Researcher: The target is dynactin subunit 5, a metazoan protein of the dynactin complex, and the binder is a nanobody.

Target sequence: MELREINYNKGDYVETASGNKVCRQTVLCGSQNIILQGKVIVQSEAIIRGDLANVRTGRYCIISKEAVIRPPYKKFSKGVAFFPLVMGDHVFVGEGSLVSAGVVGSYVYIGKNCVIGRRCILKDCCVIEDNTVLAPETVVPPFTRYGGSPGMNIGDLPECQADLMVDYTRSYYQHFQPTKII

Starting nanobody: EVQLLESGGGEVQPGGSLRLSCAASGFTLDSYGMSWYRQAPGKQREWVSTIDVLGFTNYAESVKGRFTISRDNAKNTLYLQMSSLRAEDTAVYYCARGNPGAMNAHREEGLDVWGQGTLVTVKP

Co-folded model of the target and the binder:
Amino acid sequence: MELREINYNKGDYVETASGNKVCRQTVLCGSQNIILQGKVIVQSEAIIRGDLANVRTGRYCIISKEAVIRPPYKKFSKGVAFFPLVMGDHVFVGEGSLVSAGVVGSYVYIGKNCVIGRRCILKDCCVIEDNTVLAPETVVPPFTRYGGSPGMNIGDLPECQADLMVDYTRSYYQHFQPTKII
Amino acid sequence: EVQLLESGGGEVQPGGSLRLSCAASGFTLDSYGMSWYRQAPGKQREWVSTIDVLGFTNYAESVKGRFTISRDNAKNTLYLQMSSLRAEDTAVYYCARGNPGAMNAHREEGLDVWGQGTLVTVKP
């Protein structure tokens, strides 16, 4: 996948000590519970609900515009409990997608406008097609492509998928640079 | 070398005001969540206020409306403006830096650097 240069207004983003680039127009609810390991991009109007439970990402993750990262819940006899959302390295979350997974592995591509139902498990190297709705508690095996509403396995991915995602996410980060001010 | 150095403590009358400063060296202040904590004699250290990486502030209920956290990135300095001080505000005040991956410095477990503290005494 070929990436174009993405220049952002320096005033619109905060660059953290671990190299994360976080848009000022994002909502980090319960920011004390949010860990971004490094070189993570969080774009405009994204929402991370760390107030519900811990949210942790690995390195080189991209949380695209208007994406929502929302820890999953489970009902019990005494009420509702929220569980942590854990994401591995080199994950791409497409624009407008709602992610309520319990676990997202490494090298995962989530397309645009997806709904990842509560307590889903997205294993390493899977791809979720644009506009996919995964039912709650769906387990997506490694190296599979899921699509549709409801989301179903629509094929296998090559063994090189991890390398492709590493290249994609590192290139995305490298080309995501502030506009130079003269 | 990473350091935090608090200053501005002292003795004050009830209802008085103080401004605490925390000079940061060895790192850029605005790249981290930053917090103030305090410890009264014989008590556990407690969270007072935080400013997260996006600049949003939060306060313990006991100090809301009286204390203001801020930072001056040009001077690499964190501040705590304290007003309407009470006897129960008497404590050693510490500034603290969040871990590099943390978005906030609200939880002690997520802190990696502490200052040595500055004493605030509110005389009865």

Where do they meet?

Modeller: On target strands and loops, mainly from Val14 to Gln37. Numbering is sequential along each chain, with no antibody scheme, and both chains have a Ser31. All structures and binding changes here are computed, not measured. Each round mutates the template, meaning the best nanobody so far.

Researcher: Round 1 combines P100T and M103V in CDR3. What do the original residues touch, and what happens?

Modeller: Pro100 makes a backbone hydrogen bond to target Ser18. Met103 lies against target Leu28, Ser31, Ile34 and Leu36, and bonds backbone to backbone with Ile34. Predicted affinity falls. The variant has no reliable pose, and the two mutations' effects cannot be separated.

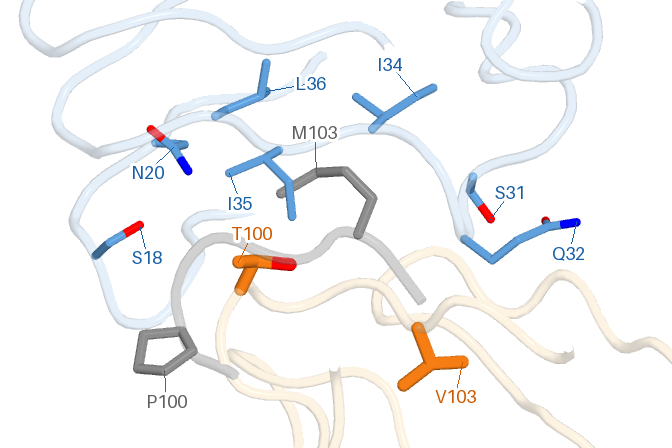
P100T and M103V overlaid on the template's pose near target Ser18, Ile34 and Leu36, with old side chains gray, new ones orange and target residues blue. In every panel, a dashed line is a polar contact in that particular model; the discussion ignores those that don't recur across predictions.

Researcher: What about M103I alone, at that same mostly hydrophobic patch?

Modeller: The modelled interface deteriorates. The new contacts are uncertain, but isoleucine branches near the backbone and may fit less easily than flexible methionine.

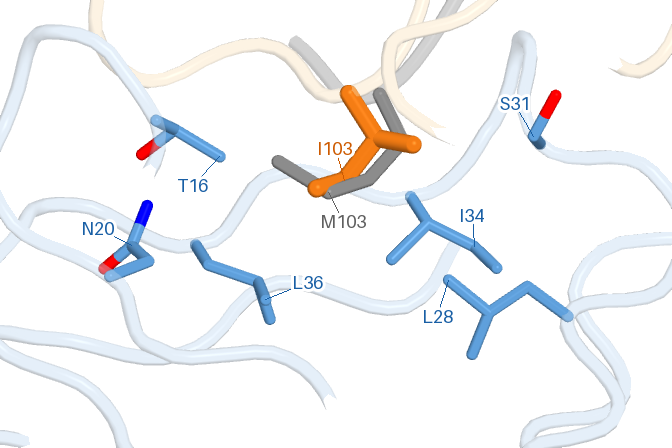
M103I with target Leu28, Ser31, Ile34 and Leu36.

Researcher: In CDR2, Val53 touches target Thr16. What does V53I do?

Modeller: Predicted affinity is about level, and the template keeps valine. An extra carbon seems tolerable, though its placement is unclear.

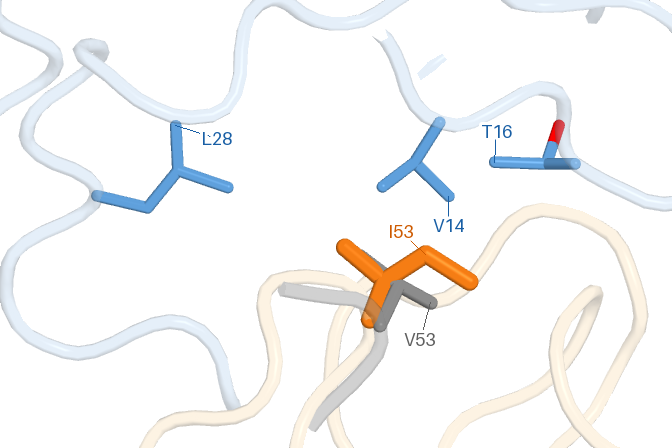
V53I with target Val14, Thr16 and Leu28.

Researcher: And M103H, replacing the methionine beside target Leu28 and Leu36?

Modeller: That is a predicted loss. No dependable pose emerges, but a polar ring plausibly suits those leucines poorly.

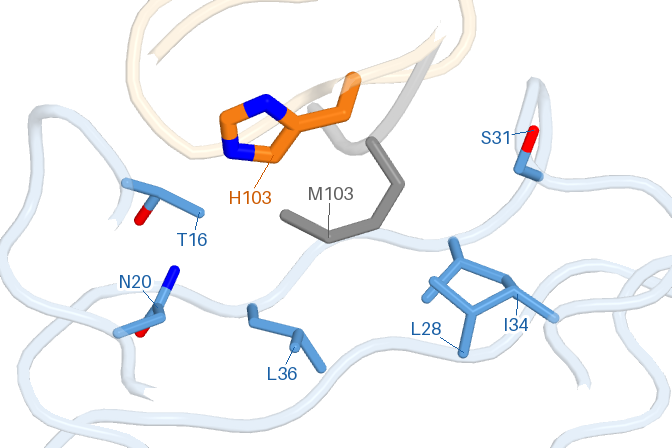
M103H overlaid on the template's pose near target Leu28, Ile34 and Leu36.

Researcher: Binder Ser31, in CDR1, rests against target Thr16 and Ala17, sharing a backbone hydrogen bond with Ala17. How does S31G fare?

Modeller: It is expected to reduce affinity. The geometry is unresolved, but glycine removes the side chain and may loosen the loop.

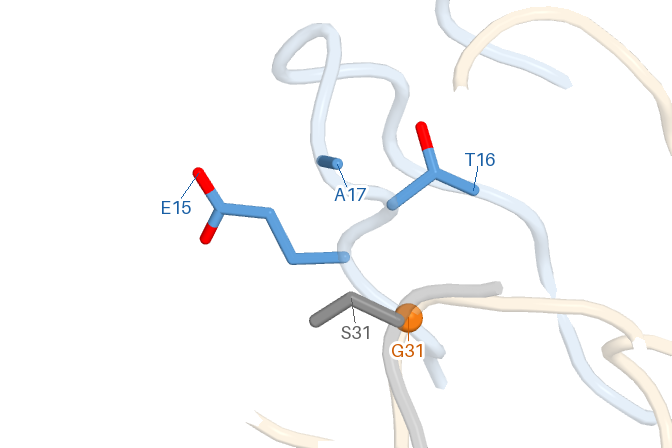
S31G with target Glu15, Thr16 and Ala17.

Researcher: What if M103W puts tryptophan where methionine meets target Leu28, Ile34 and Leu36?

Modeller: Predicted affinity falls, with no trustworthy pose. Together with the other replacements, this suggests the patch needs a particular shape as well as hydrophobicity.

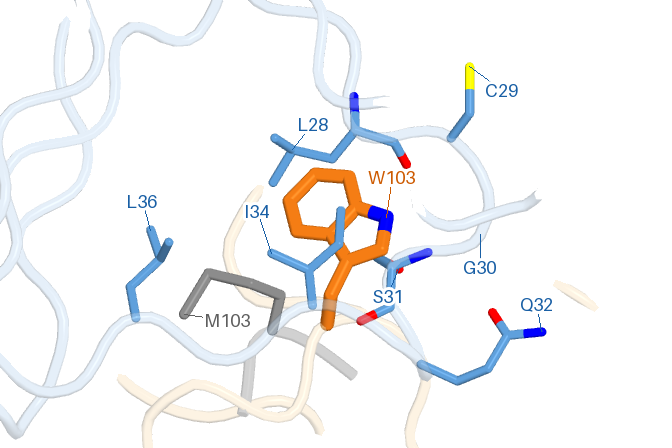
M103W overlaid on the template's pose near target Leu28, Ser31, Ile34 and Leu36.

Researcher: Gly101 in CDR3 bonds to the backbone of target Leu36. What comes of G101D?

Modeller: The modelled interface improves, and G101D enters the template. Asp101 keeps that bond, adds a hydrogen bond to target Ser18 and touches target Gln37. Its side chain probably helps by reaching polar neighbours that glycine cannot.

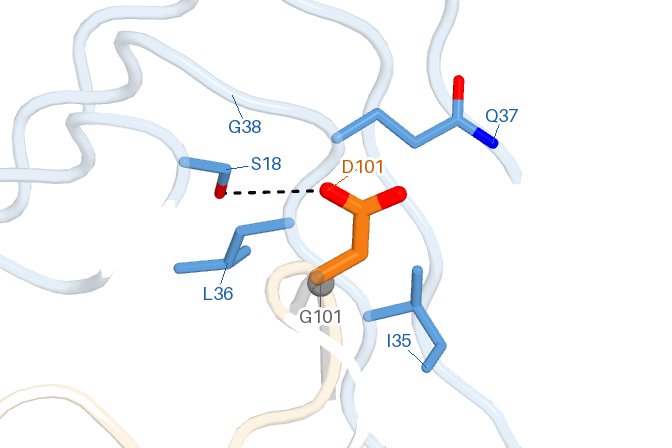
G101D with target Ser18, Leu36 and Gln37.

Researcher: Round 8 pairs F56S with R107K. Phe56 in CDR2 has no steady target contact, while Arg107 in CDR3 hydrogen-bonds to target Asn33. What follows?

Modeller: Predicted affinity rises, so both carry forward. Lys107 keeps the bond and the positive charge, and Ser56 also lacks a lasting contact. The contacts neither explain the gain nor show which mutation supplies it.

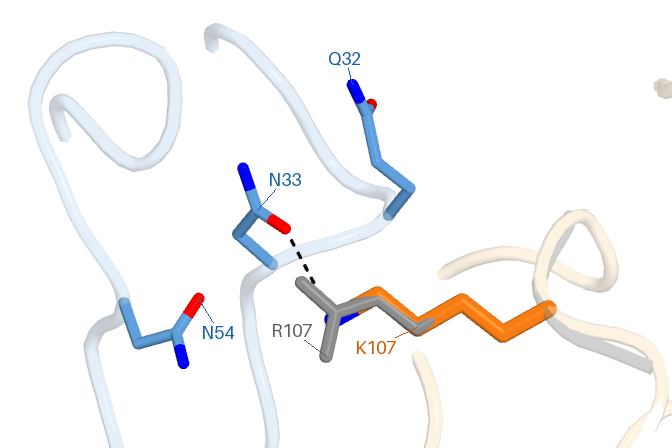
R107K with target Gln32, Asn33 and Asn54.

Researcher: In this template, binder Ser31 also hydrogen-bonds to the backbone of target Glu15. What about S31V?

Modeller: A large predicted loss. Val31 touches target Glu15, Thr16 and Ala17 and retains the Ala17 backbone bond, but the bond to Glu15 disappears. Serine's small size and hydroxyl likely both matter.

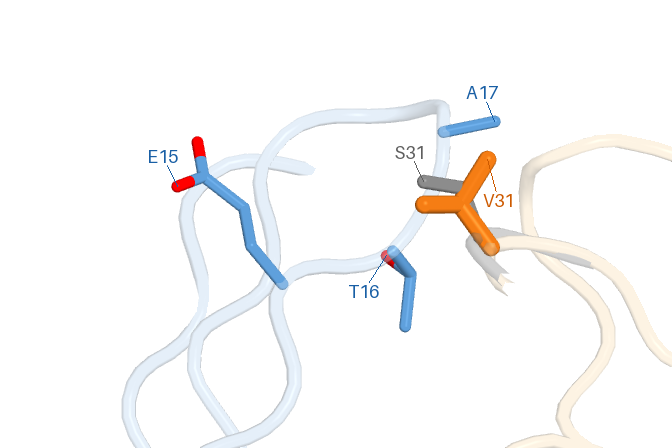
S31V with target Glu15, Thr16 and Ala17.

Researcher: His106 in CDR3 leans on target Gln32. How does H106W compare?

Modeller: The modelled interface deteriorates sharply. Trp106 still touches Gln32, so the contacts give no explanation. The larger ring may be awkward beside this polar loop.

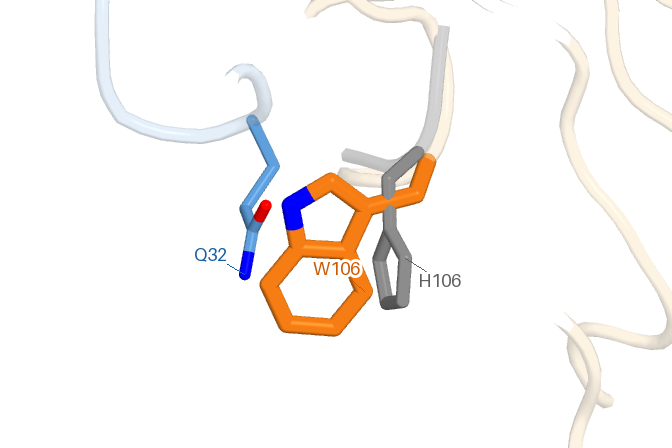
H106W with target Gln32.

Researcher: Binder Pro100 now sits against target Ala17 and Ser18, keeping its backbone bond to Ser18. What does P100N do?

Modeller: It is predicted to diminish binding greatly. Asparagine's contacts cannot be assigned with confidence, but proline's rigid ring may be what holds CDR3 in shape.

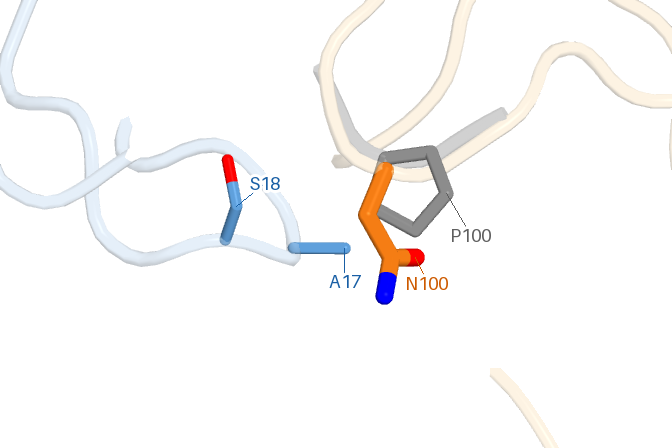
P100N with target Ala17 and Ser18.

Researcher: And S31F, at the binder serine beside target Glu15, Thr16 and Ala17?

Modeller: Predicted affinity falls steeply. The pose is uncertain, though phenylalanine lacks the hydroxyl and probably crowds the target backbone.

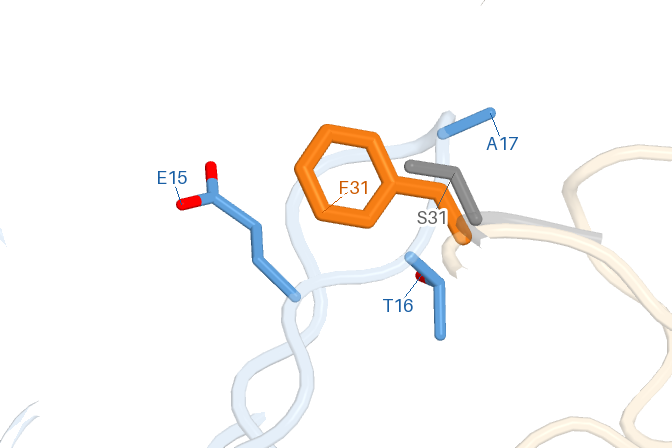
S31F with target Glu15, Thr16 and Ala17.

Researcher: Asn99 in CDR3 makes no consistent contact with the target. What happens with N99R?

Modeller: It brings a predicted gain and joins the template. Arg99 has no steady contact either, while binder Asp101 picks up target Ile35 and loses its hydrogen bond to target Ser18. The effect may be indirect, through loop shape or charge.

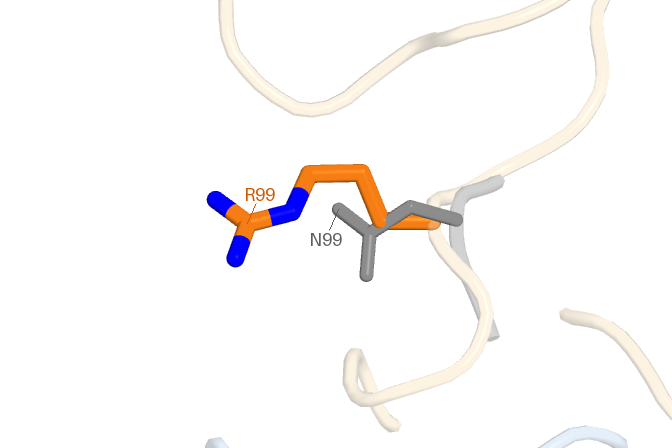
N99R, with no target residue near enough to draw.

Researcher: How does M103I fare on this template, where methionine still touches target Leu28, Ser31, Ile34 and Leu36?

Modeller: The modelled interface deteriorates severely. Ile103 keeps three of those contacts but loses Leu28 and the backbone bond to Ile34. Binder Asp52 also stops packing against target Ser31, and binder Pro100 against target Ala17. The shorter, branched side chain seems to unsettle the wider interface.

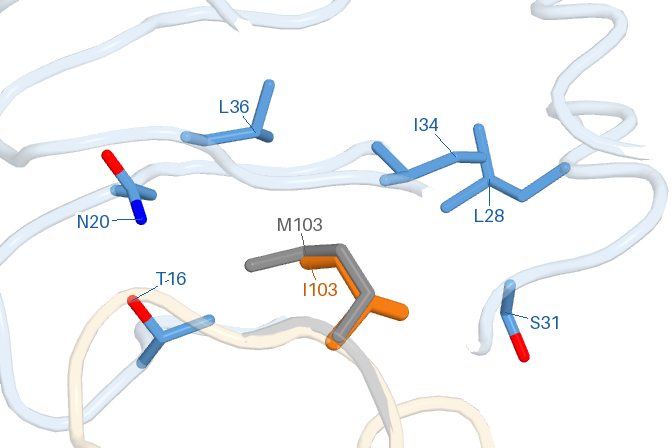
M103I with target Leu28, Ser31, Ile34 and Leu36.

Researcher: Round 15 combines S31G and L54F. Binder Ser31 lies along target Glu15 to Ala17, and Leu54 in CDR2 covers target Val14, Val22 and Leu28. What is the result?

Modeller: The pair is expected to reduce affinity greatly. Gly31 retains only the Ala17 backbone bond. Phe54 keeps leucine's partners and binder Val53 gains target Val14, but binder Asp52 loses its hydrogen bond and packing with target Ser31, and Met103 loses target Leu28. The nanobody may shift, and either mutation could contribute.

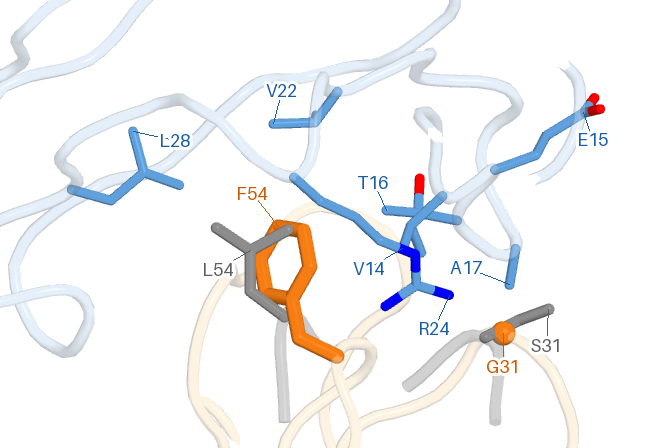
S31G and L54F with target Val14, Glu15, Ala17, Val22 and Leu28.

Researcher: What about L54V alone, at target Val14, Val22 and Leu28?

Modeller: Predicted affinity falls a long way. Val54 touches Val22 and Leu28 but misses Val14, so it is probably too short to span this hydrophobic surface.

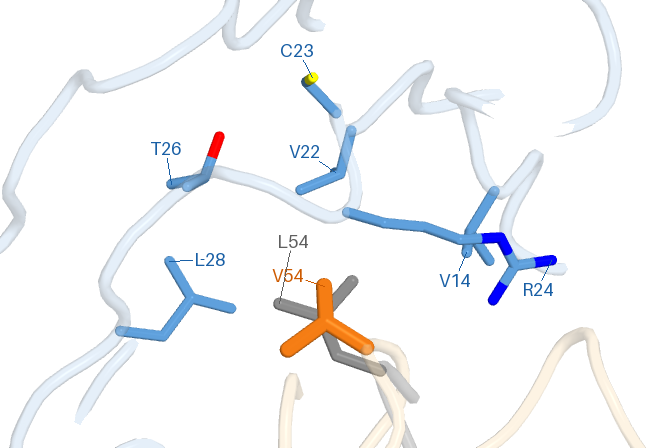
L54V with target Val14, Val22 and Leu28.

Researcher: And V53T, where the binder's valine meets target Thr16?

Modeller: The predicted loss is large, although Thr53 still touches Thr16. Since isoleucine is tolerated on the starting design, the cost may lie in partly burying an unpaired hydroxyl.

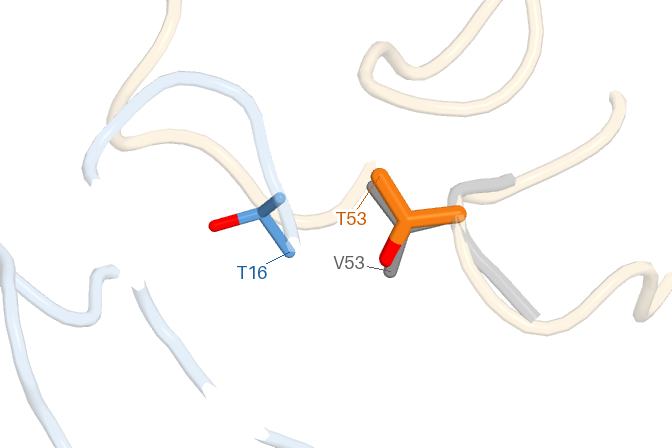
V53T with target Thr16.

Researcher: Round 18 pairs Y32L with M103I. Tyr32 in CDR1 touches target Ala17, and Met103 occupies the patch around target Ile34. How does that go?

Modeller: It is predicted to diminish binding heavily, and no reliable pose emerges. M103I alone already gives a large predicted loss, so the effect of Y32L is unknown.

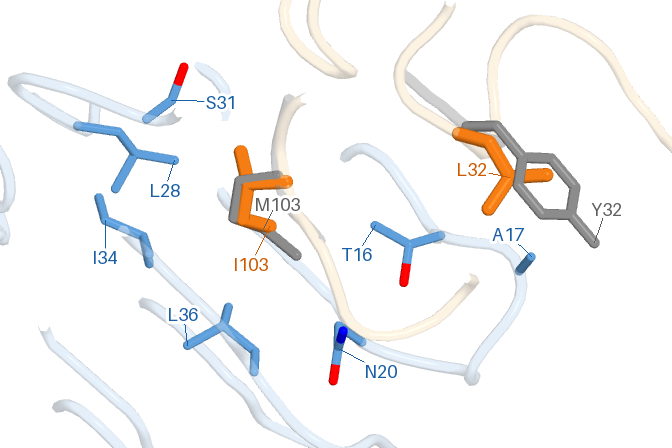
Y32L and M103I with target Ala17, Leu28, Ile34 and Leu36.

Researcher: Which design comes out best overall?

Modeller: The one carrying F56S, N99R, G101D and R107K. It shows a large predicted gain over the start, and its interface is modelled with confidence.

Final nanobody: EVQLLESGGGEVQPGGSLRLSCAASGFTLDSYGMSWYRQAPGKQREWVSTIDVLGSTNYAESVKGRFTISRDNAKNTLYLQMSSLRAEDTAVYYCARGRPDAMNAHKEEGLDVWGQGTLVTVKP

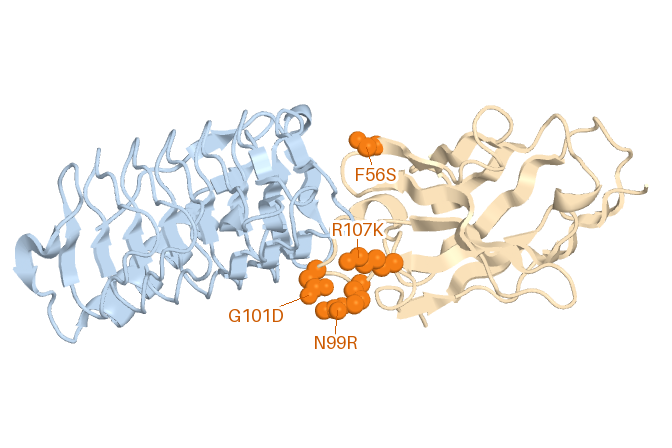
The whole final complex, with the target pale blue, the binder pale orange and side chains that differ from the start as orange spheres.

Researcher: So what does this target want from a binder?

Modeller: The predictions favor hydrophobic side chains of the right reach around target Leu28: flexible methionine at binder position 103 and leucine at 54, with nonpolar valine or isoleucine at 53. Along target Glu15 to Ser18, they favor a small hydrogen-bonding serine at binder position 31 and proline at 100. Binder residues 31, 101 and 103 also bond backbone to backbone with the target.

On the polar side, they favor aspartate at binder position 101, near target Gln37. Binder Asp52 and Asn104 hydrogen-bond to target Ser31, though neither is varied. Arg99 is favored without a steady contact, and Ser56 and Lys107 are supported only as a pair.

The predictions argue against branched or ring-bearing side chains at binder position 103, shortening 54, adding a hydroxyl at 53, asparagine at 100, tryptophan at 106, and glycine or larger hydrophobic residues at 31.